# Design review: a minibinder against a hemerythrin-like domain

The target is a hemerythrin-like domain-containing protein from Rhodospirillales.

Target sequence: MPMASPQTLSTGVRDIDRGTEGLCYVMGRLFEPGVECRRQLNGHCDRTACTRLAALTKFMDRTFRQQESLMAEAAYPHEDHHRREHWRIIEQLRHMRDANVCADLDRQVVREVVAQWVSEHIPECDRRLGNWALTRRVRDPGR

Starting binder sequence: GYRELAEIILELVDDEEEAAEILAALLTREQLREVLEGNRRRGGDPFADRVLERAIRKKIAAAQ

The two are predicted to dock like this:
């Protein structure tokens, strides 16, 4: 069952849309068999420091920082709310790390959390930011 | 696909160590080699080359 496609989540702002596209690819790798991890390499995982979840967290953090830079550049009036949503998502990732969630063994837990982000945060928060940036001419369409 | 993922990571993540960590976690050793070979055939962006080689070294080290 595929997640929403990058096109259905598009804001028209390249900086945002490239991050969203990357997220969709990262999620695809997390839920598909064949991605190497400690379990696949040596048959055992101590469940600490899951490298897949760490990679997701690093990518999300990078993407959020880019959006926050755009919000500051564009004087986005809802910046505080959008930053709070970013903090909430990062806290969910930190909680999964602290609970030793494994992206392979606990796939359904991770899938549920990510599905909520894709269905709620991206269309609500990111699209609003994109529309603001285009309307204020801080970004050109596709740029 | 993993090639598109690699291209996006290399575009969006400008820190070599961070990009390599992400790619090593999400691609297999074979996939990393295929992306590296593709980069070299296209004239070889030096940043991509360094990141992909570092990611491959991380995969080799992790297998020990």
């Amino acid at each position: 069952m595929p997640m929403a496609s990058p096109q259905t989540l598009s804001t028209g702002v390249r900086d945002i849309d490239r991050g969203t596209e990357g997220l969709c690819y990262v999620m695809g790798r997390l839920f598909e068999p064949g991605v190497e991890c400690r379990r696949q390499l040596n048959g055992h995982c101590d469940r600490t420091a899951c490298t897949r979840l760490a990679a997701l967290t690093k990518f999300m953090d990078r993407t959020f920082r880019q959006q926050e830079s755009l919000m500051a550049e564009a004087a986005y009036p809802h910046e505080d709310h959008h930053r709070r949503e970013h903090w909430r998502i990062i806290e969910q990732l930190r909680h999964m790390r602290d609970a030793n969630v494994c992206a392979d063994l606990d796939r359904q837990v991770v899938r549920e959390v990510v599905a909520q982000w894709v269905s709620e945060h991206i269309p609500e928060c990111d699209r609003r930011l994109g529309n603001w940036a285009l309307t204020r001419r801080v970004r050109d369409p596709g740029r | 696909g993993y090639r598109e993922l690699a291209e996006i990571i290399l575009e969006l993540v400008d820190d070599e160590e961070e990009a390599a960590e992400i790619l090593a976690a999400l691609l297999t050793r074979e996939q990393l080699r295929e992306v590296l070979e593709g980069n070299r055939r296209r004239g070889g962006d030096p940043f991509a080359d360094r990141v992909l080689e570092r990611a491959i070294r991380k995969k080799i080290a992790a297998a020990q």

All structures and binding outcomes described here are computed rather than measured.

## L5K + Q31R

Under L5K + Q31R, predicted affinity for the target drops sharply. In the starting binder, L5 on helix 1 rests against target Y25, V26 and R29, while Q31 on helix 3 hydrogen-bonds to that same arginine. The variant has no reliable pose. Added positive charge near target R29 is a plausible cause, though either change could be responsible. The starting design remains the parent sequence.

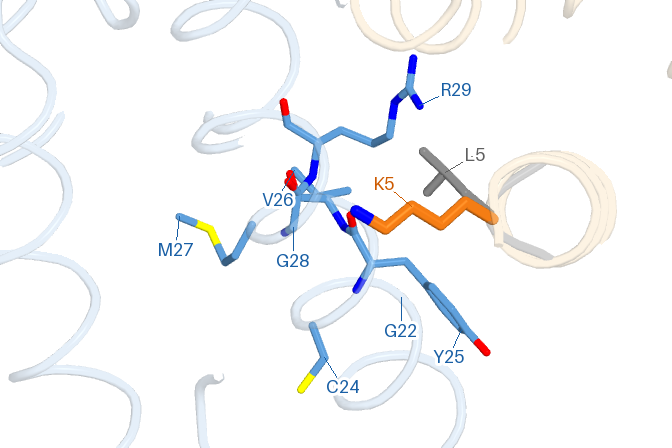
L5K overlaid on the parent pose near target Y25, V26 and R29, with the old side chain gray, the new one orange and target residues blue. The close-ups each come from a single predicted structure, whose polar contacts are dashed; the text follows the consensus of the predictions, so the two can differ.

## E11D + A25Q

With E11D + A25Q applied, binding is predicted to be greatly reduced. Binder E11 on helix 1 originally forms salt bridges with target R14 and R18, and binder A25 on helix 2 touches target T51. Aspartate may fall short of the arginines, or glutamine may crowd the threonine, but no dependable complex emerges to settle it.

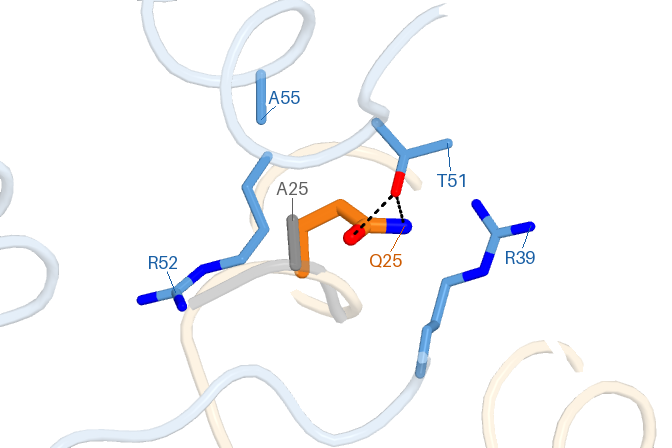
A25Q beside target T51, R52 and A55.

## E4M + I9P

The short verdict on E4M + I9P is much worse predicted binding. In the parent sequence, E4 lies against target Y25 and I9 against target F59. The variant cannot be placed with confidence. Proline lacks the backbone NH that helix 1 needs, which makes it the likelier culprit.

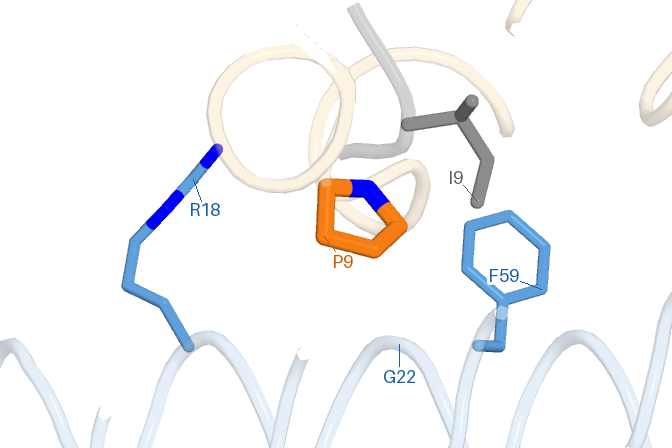
I9P near target R18, G22 and F59.

## G1Y + L26R

After G1Y + L26R, the binder is expected to bind more loosely. Its terminal G1 originally only grazes target Y25, while its L26 on helix 2 sits against target V26 and A55 and makes a backbone hydrogen bond to target R29.

The variant docks differently. Its Y1 meets target R18, F59, R62 and Q66 and hydrogen-bonds to the R18 backbone, while its R26 forms a salt bridge with target E21 and leans on target Y25. These new contacts apparently do not make up for losing the original arrangement, and the parent sequence stays.

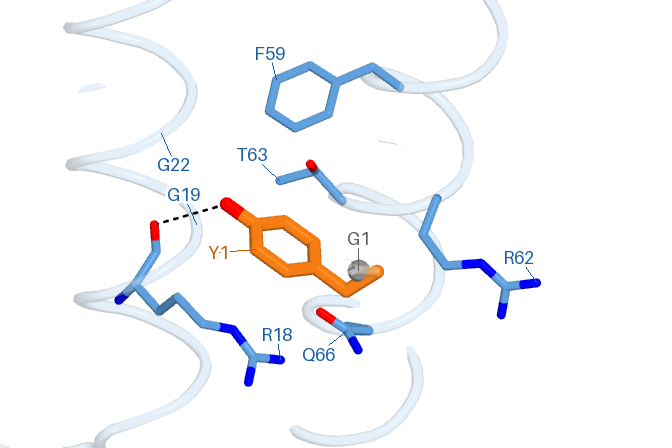
G1Y near target R18, F59, R62 and Q66, with the old binder overlaid on the new pose.

## E4F + A25Y

Under E4F + A25Y, computed affinity falls steeply. Aromatic rings replace the binder side chains touching target Y25 and T51, and no convincing pose results. As with glutamine earlier, tyrosine may be too large for the alanine's space, although neither is tested alone.

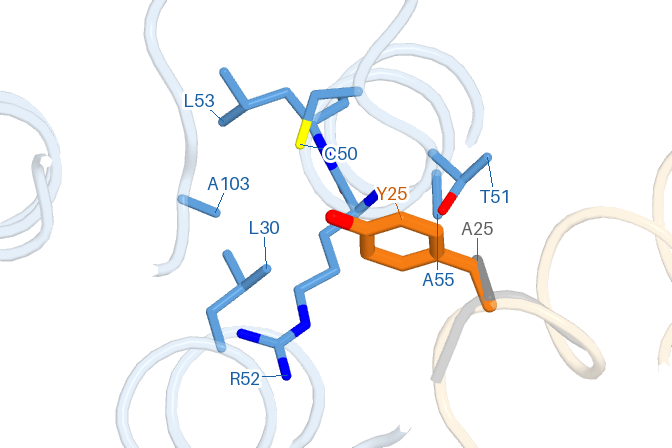
A25Y overlaid on the parent pose near target L30, T51, R52 and A55.

## I8M + L12H

With I8M + L12H applied, modelled binding is much weaker. On binder helix 1, I8 normally fits against target R18, E21, G22 and Y25, and L12 against target R18 and F59. The variant's placement is uncertain. Flexible methionine and polar histidine may cover this surface less well than branched hydrocarbon side chains do.

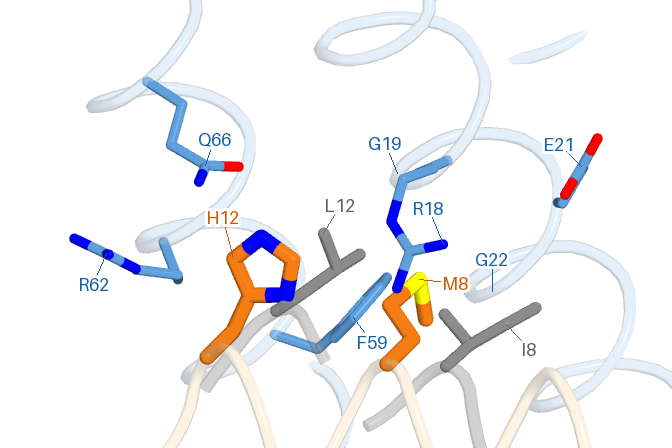
I8M + L12H among target R18, E21, G22 and F59.

## E11L + L27F

In brief, E11L + L27F is predicted to be far worse. Leucine cannot keep binder E11's salt bridges to target R14 and R18, and phenylalanine enlarges a binder loop residue that only brushes target R29. Lost charge pairing is a reasonable explanation, but there is no trustworthy pose to check it against.

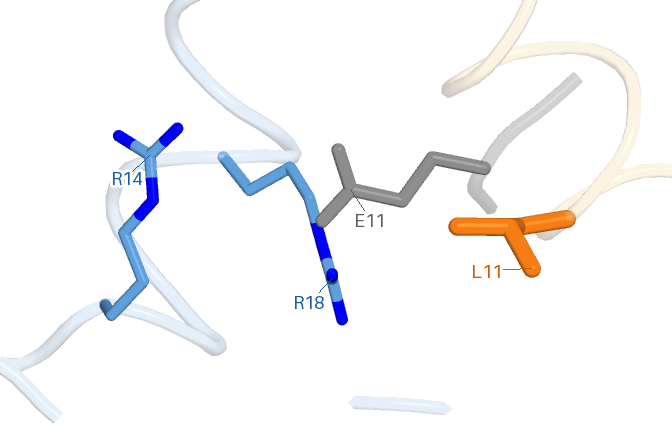
E11L beside target R14 and R18.

## I8E + E11Y

After I8E + E11Y, the binder is predicted to bind far more loosely. No clear docking arrangement survives. The variant puts a charge where binder I8 meets target E21 and G22, and removes the acid paired with target R14 and R18. Either could be costly.

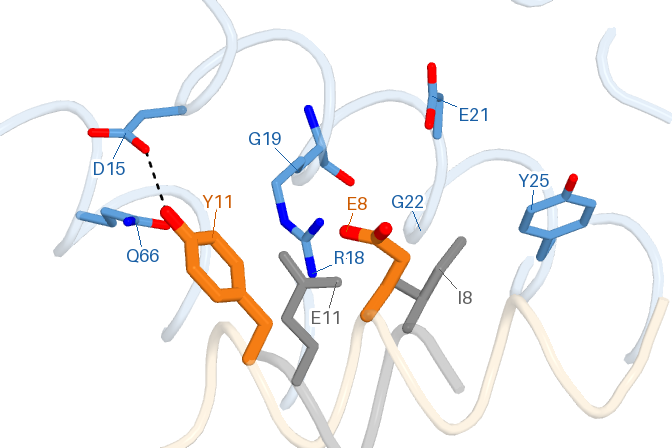
I8E + E11Y near target R18, E21, G22 and Y25.

## I8T + L27Y

Under I8T + L27Y, expected affinity goes down heavily. The variant finds no settled pose. Threonine keeps binder I8's branching but offers less hydrophobic surface to target G22 and Y25, while tyrosine adds bulk to the loop near target R29. Their effects cannot be separated.

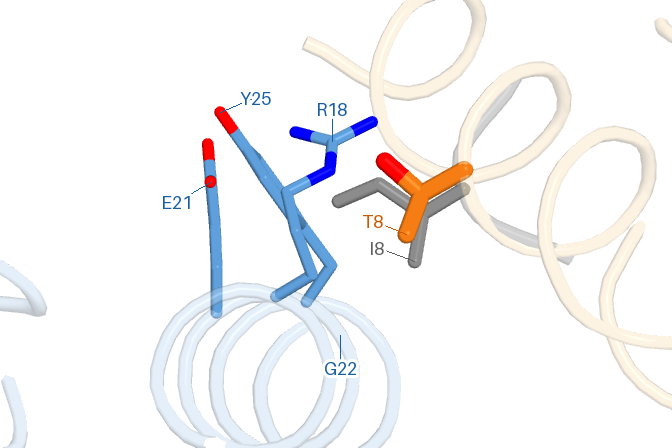
I8T overlaid on the parent pose against target R18, E21, G22 and Y25.

## L12E + L27Q

With L12E + L27Q applied, computed binding is severely reduced. Both binder leucines become polar, and the complex is poorly defined. Glutamate may be a poor substitute against the ring of target F59, though losing the loop leucine near target R29 could also matter.

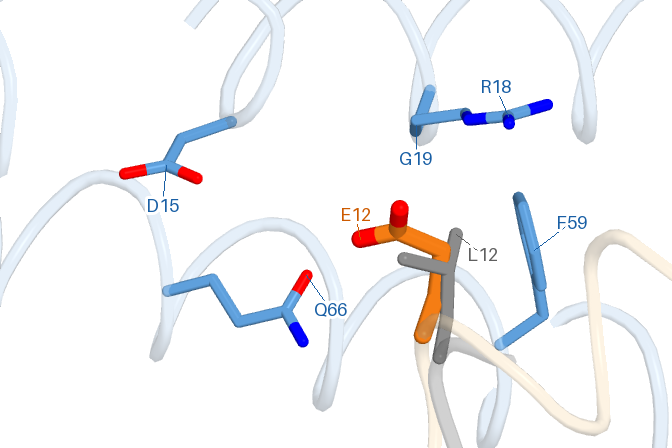
L12E near target D15, R18, F59 and Q66.

## L12R + E21M

In a word, the prediction for L12R + E21M is neutral. Binder R12 gives up target F59, lies along target R18 and G19, and hydrogen-bonds to target Q66 and the D15 backbone. On helix 2, binder M21 trades a salt bridge with target K58 for packing against target A54, A55 and K58.

Meanwhile, binder V13 picks up target F59 and binder E18 pairs with target K58. Gains and losses seem to balance, so position 12 need not be strictly hydrophobic. The starting design is still the parent sequence.

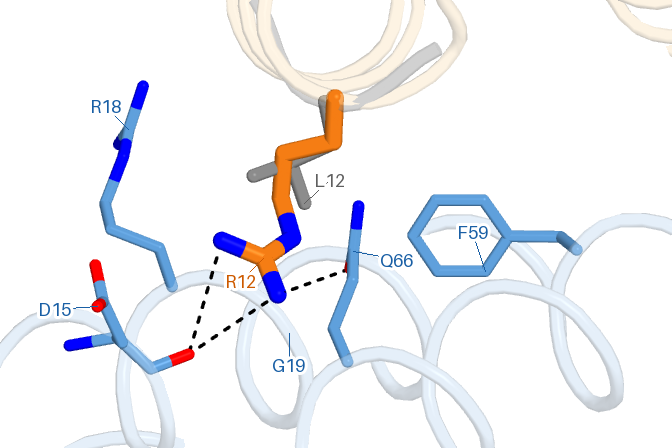
L12R among target D15, R18, G19, F59 and Q66.

## L12I + K58R

After L12I + K58R, the binder is predicted to bind much more tightly. Binder I12 retains leucine's contacts with target R18 and F59 and adds target R62 and Q66, and binder I8 now reaches target F59 too. Binder position 58, on helix 4, makes no lasting target contact as either lysine or arginine.

Isoleucine branches closer to the backbone than leucine and may fit better around target F59, although an indirect contribution from K58R cannot be excluded. Both changes enter the parent sequence.

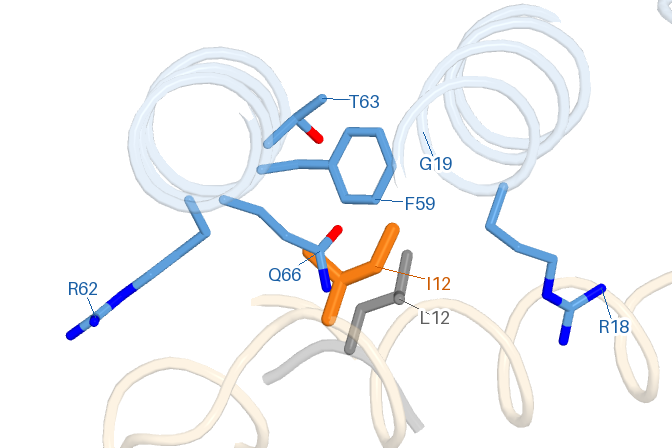
L12I among target R18, F59, R62 and Q66.

## I8M + I22A

Under I8M + I22A, predicted affinity falls far below that of the new parent sequence. No reliable pose remains. Alanine removes most of the helix 2 side chain that covers target A55, K58 and F59, while methionine reshapes the contact with target G22, Y25 and F59. Both plausibly loosen the hydrophobic center of the interface.

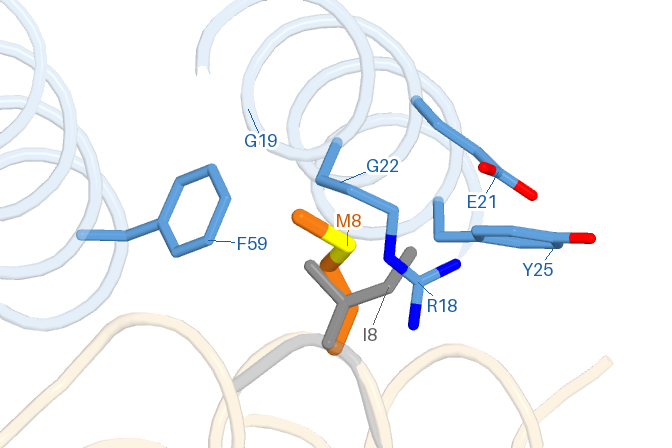
I8M overlaid on the parent pose near target R18, G22, Y25 and F59.

## E4D + Q31Y

With E4D + Q31Y applied, binding is expected to be greatly weakened. The parent's E4 touches target Y25 and its Q31 hydrogen-bonds to target R29, but the variant's contacts cannot be assigned. Aspartate is shorter and less favorable in a helix, and tyrosine may fit poorly beside the arginine.

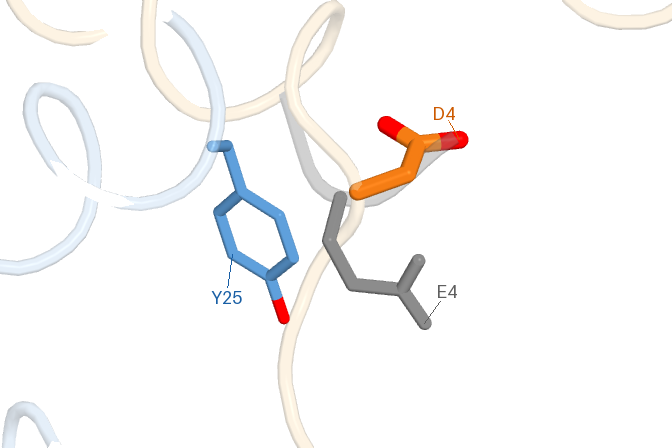
E4D overlaid on the parent pose beside target Y25.

## E18D + Q31E

Summed up in a word, predicted binding for E18D + Q31E is better. On helix 2, binder D18 keeps the salt bridge to target R62 and adds packing and a salt bridge with target K58. Binder E31 turns the hydrogen bond with target R29 into a salt bridge. Closer charge matching seems to outweigh a lost pairing between binder K59 and target E36. This variant becomes the parent sequence.

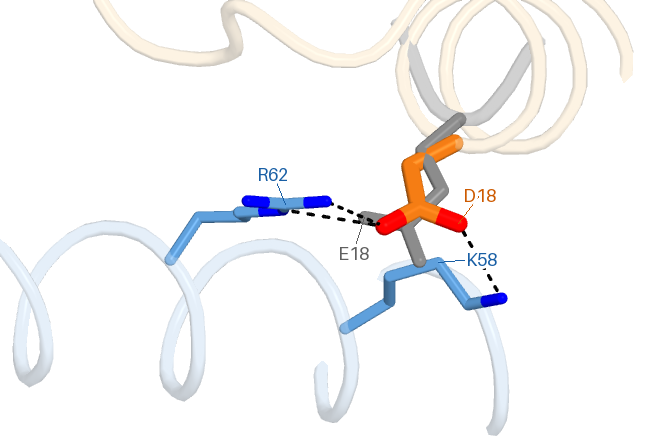
E18D beside target K58 and R62.

## E4K + E21D

After E4K + E21D, the binder is expected to bind about as before. Binder K4 still rests on target Y25, despite the like charge of target R18 nearby. Binder D21 keeps the salt bridge to target K58 but loses the packing against it. Position 4 therefore appears not to require an acid. Neither change is carried forward.

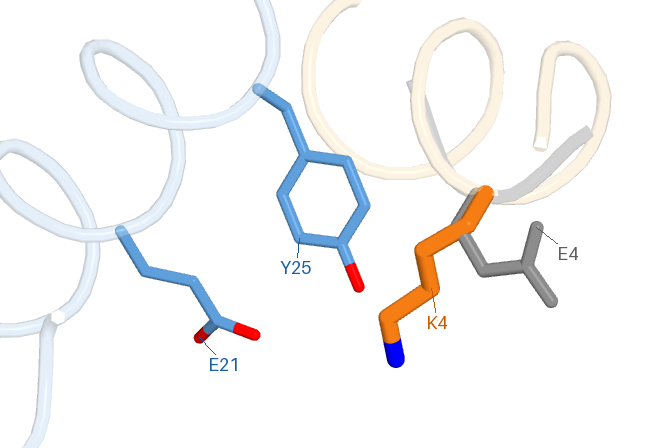
E4K near target E21 and Y25.

## D18E + G44R

Under D18E + G44R, modelled affinity holds roughly steady. The restored binder E18 pairs with target R62 but lets go of target K58, and binder loop position 44 has no persistent target contact before or after. This hints that Q31E supplies much of the earlier gain, provided G44R is not masking a loss. The parent sequence is retained.

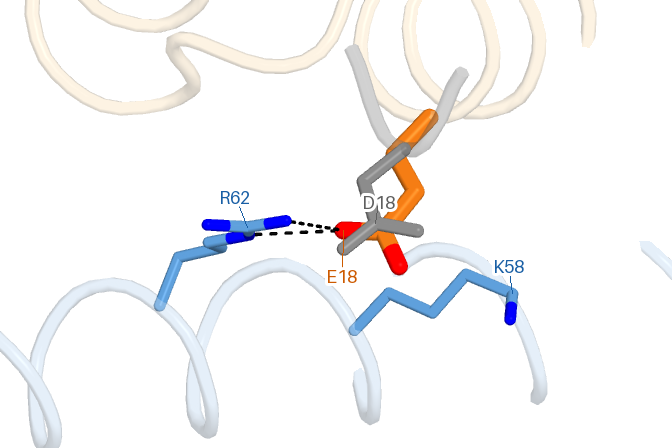
D18E beside target K58 and R62.

## L12I + E18D + Q31E + K58R

The best design combines these changes. It has a confidently modelled interface and is predicted to bind far better than the start.

Final binder sequence: GYRELAEIILEIVDDEEDAAEILAALLTREELREVLEGNRRRGGDPFADRVLERAIRRKIAAAQ

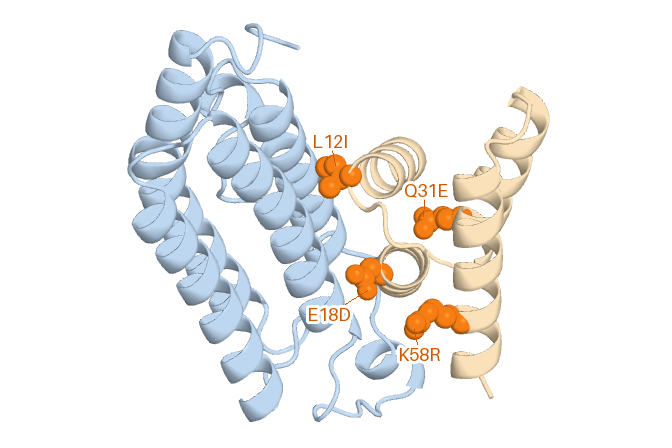
The final complex, with the target pale blue, the binder pale orange and side chains that differ from the start as orange spheres.

The predictions favor a hydrophobic center bordered by acids. Binder L5, I8 and L26 cover the target helix bearing G22, Y25 and V26, while binder I9, I12 and I22 gather around target F59. Branched aliphatic side chains suit these positions, and alanine appears to suit binder position 25 against target T51.

Around that center, binder E11 pairs with target R18, binder D14 and D18 with target R62, binder D18 and E21 with target K58, and binder E31 with target R29. Either acid appears acceptable at binder position 18, and positions 4 and 21 allow some variety.

Because the changes come in pairs, the cautions are inferences. On the binder, the predictions argue against proline in helix 1, replacing I8 or E11, shrinking I22, enlarging A25, replacing L27, histidine or glutamate at position 12, and positive charge at positions 5, 26 and 31, which face target R29.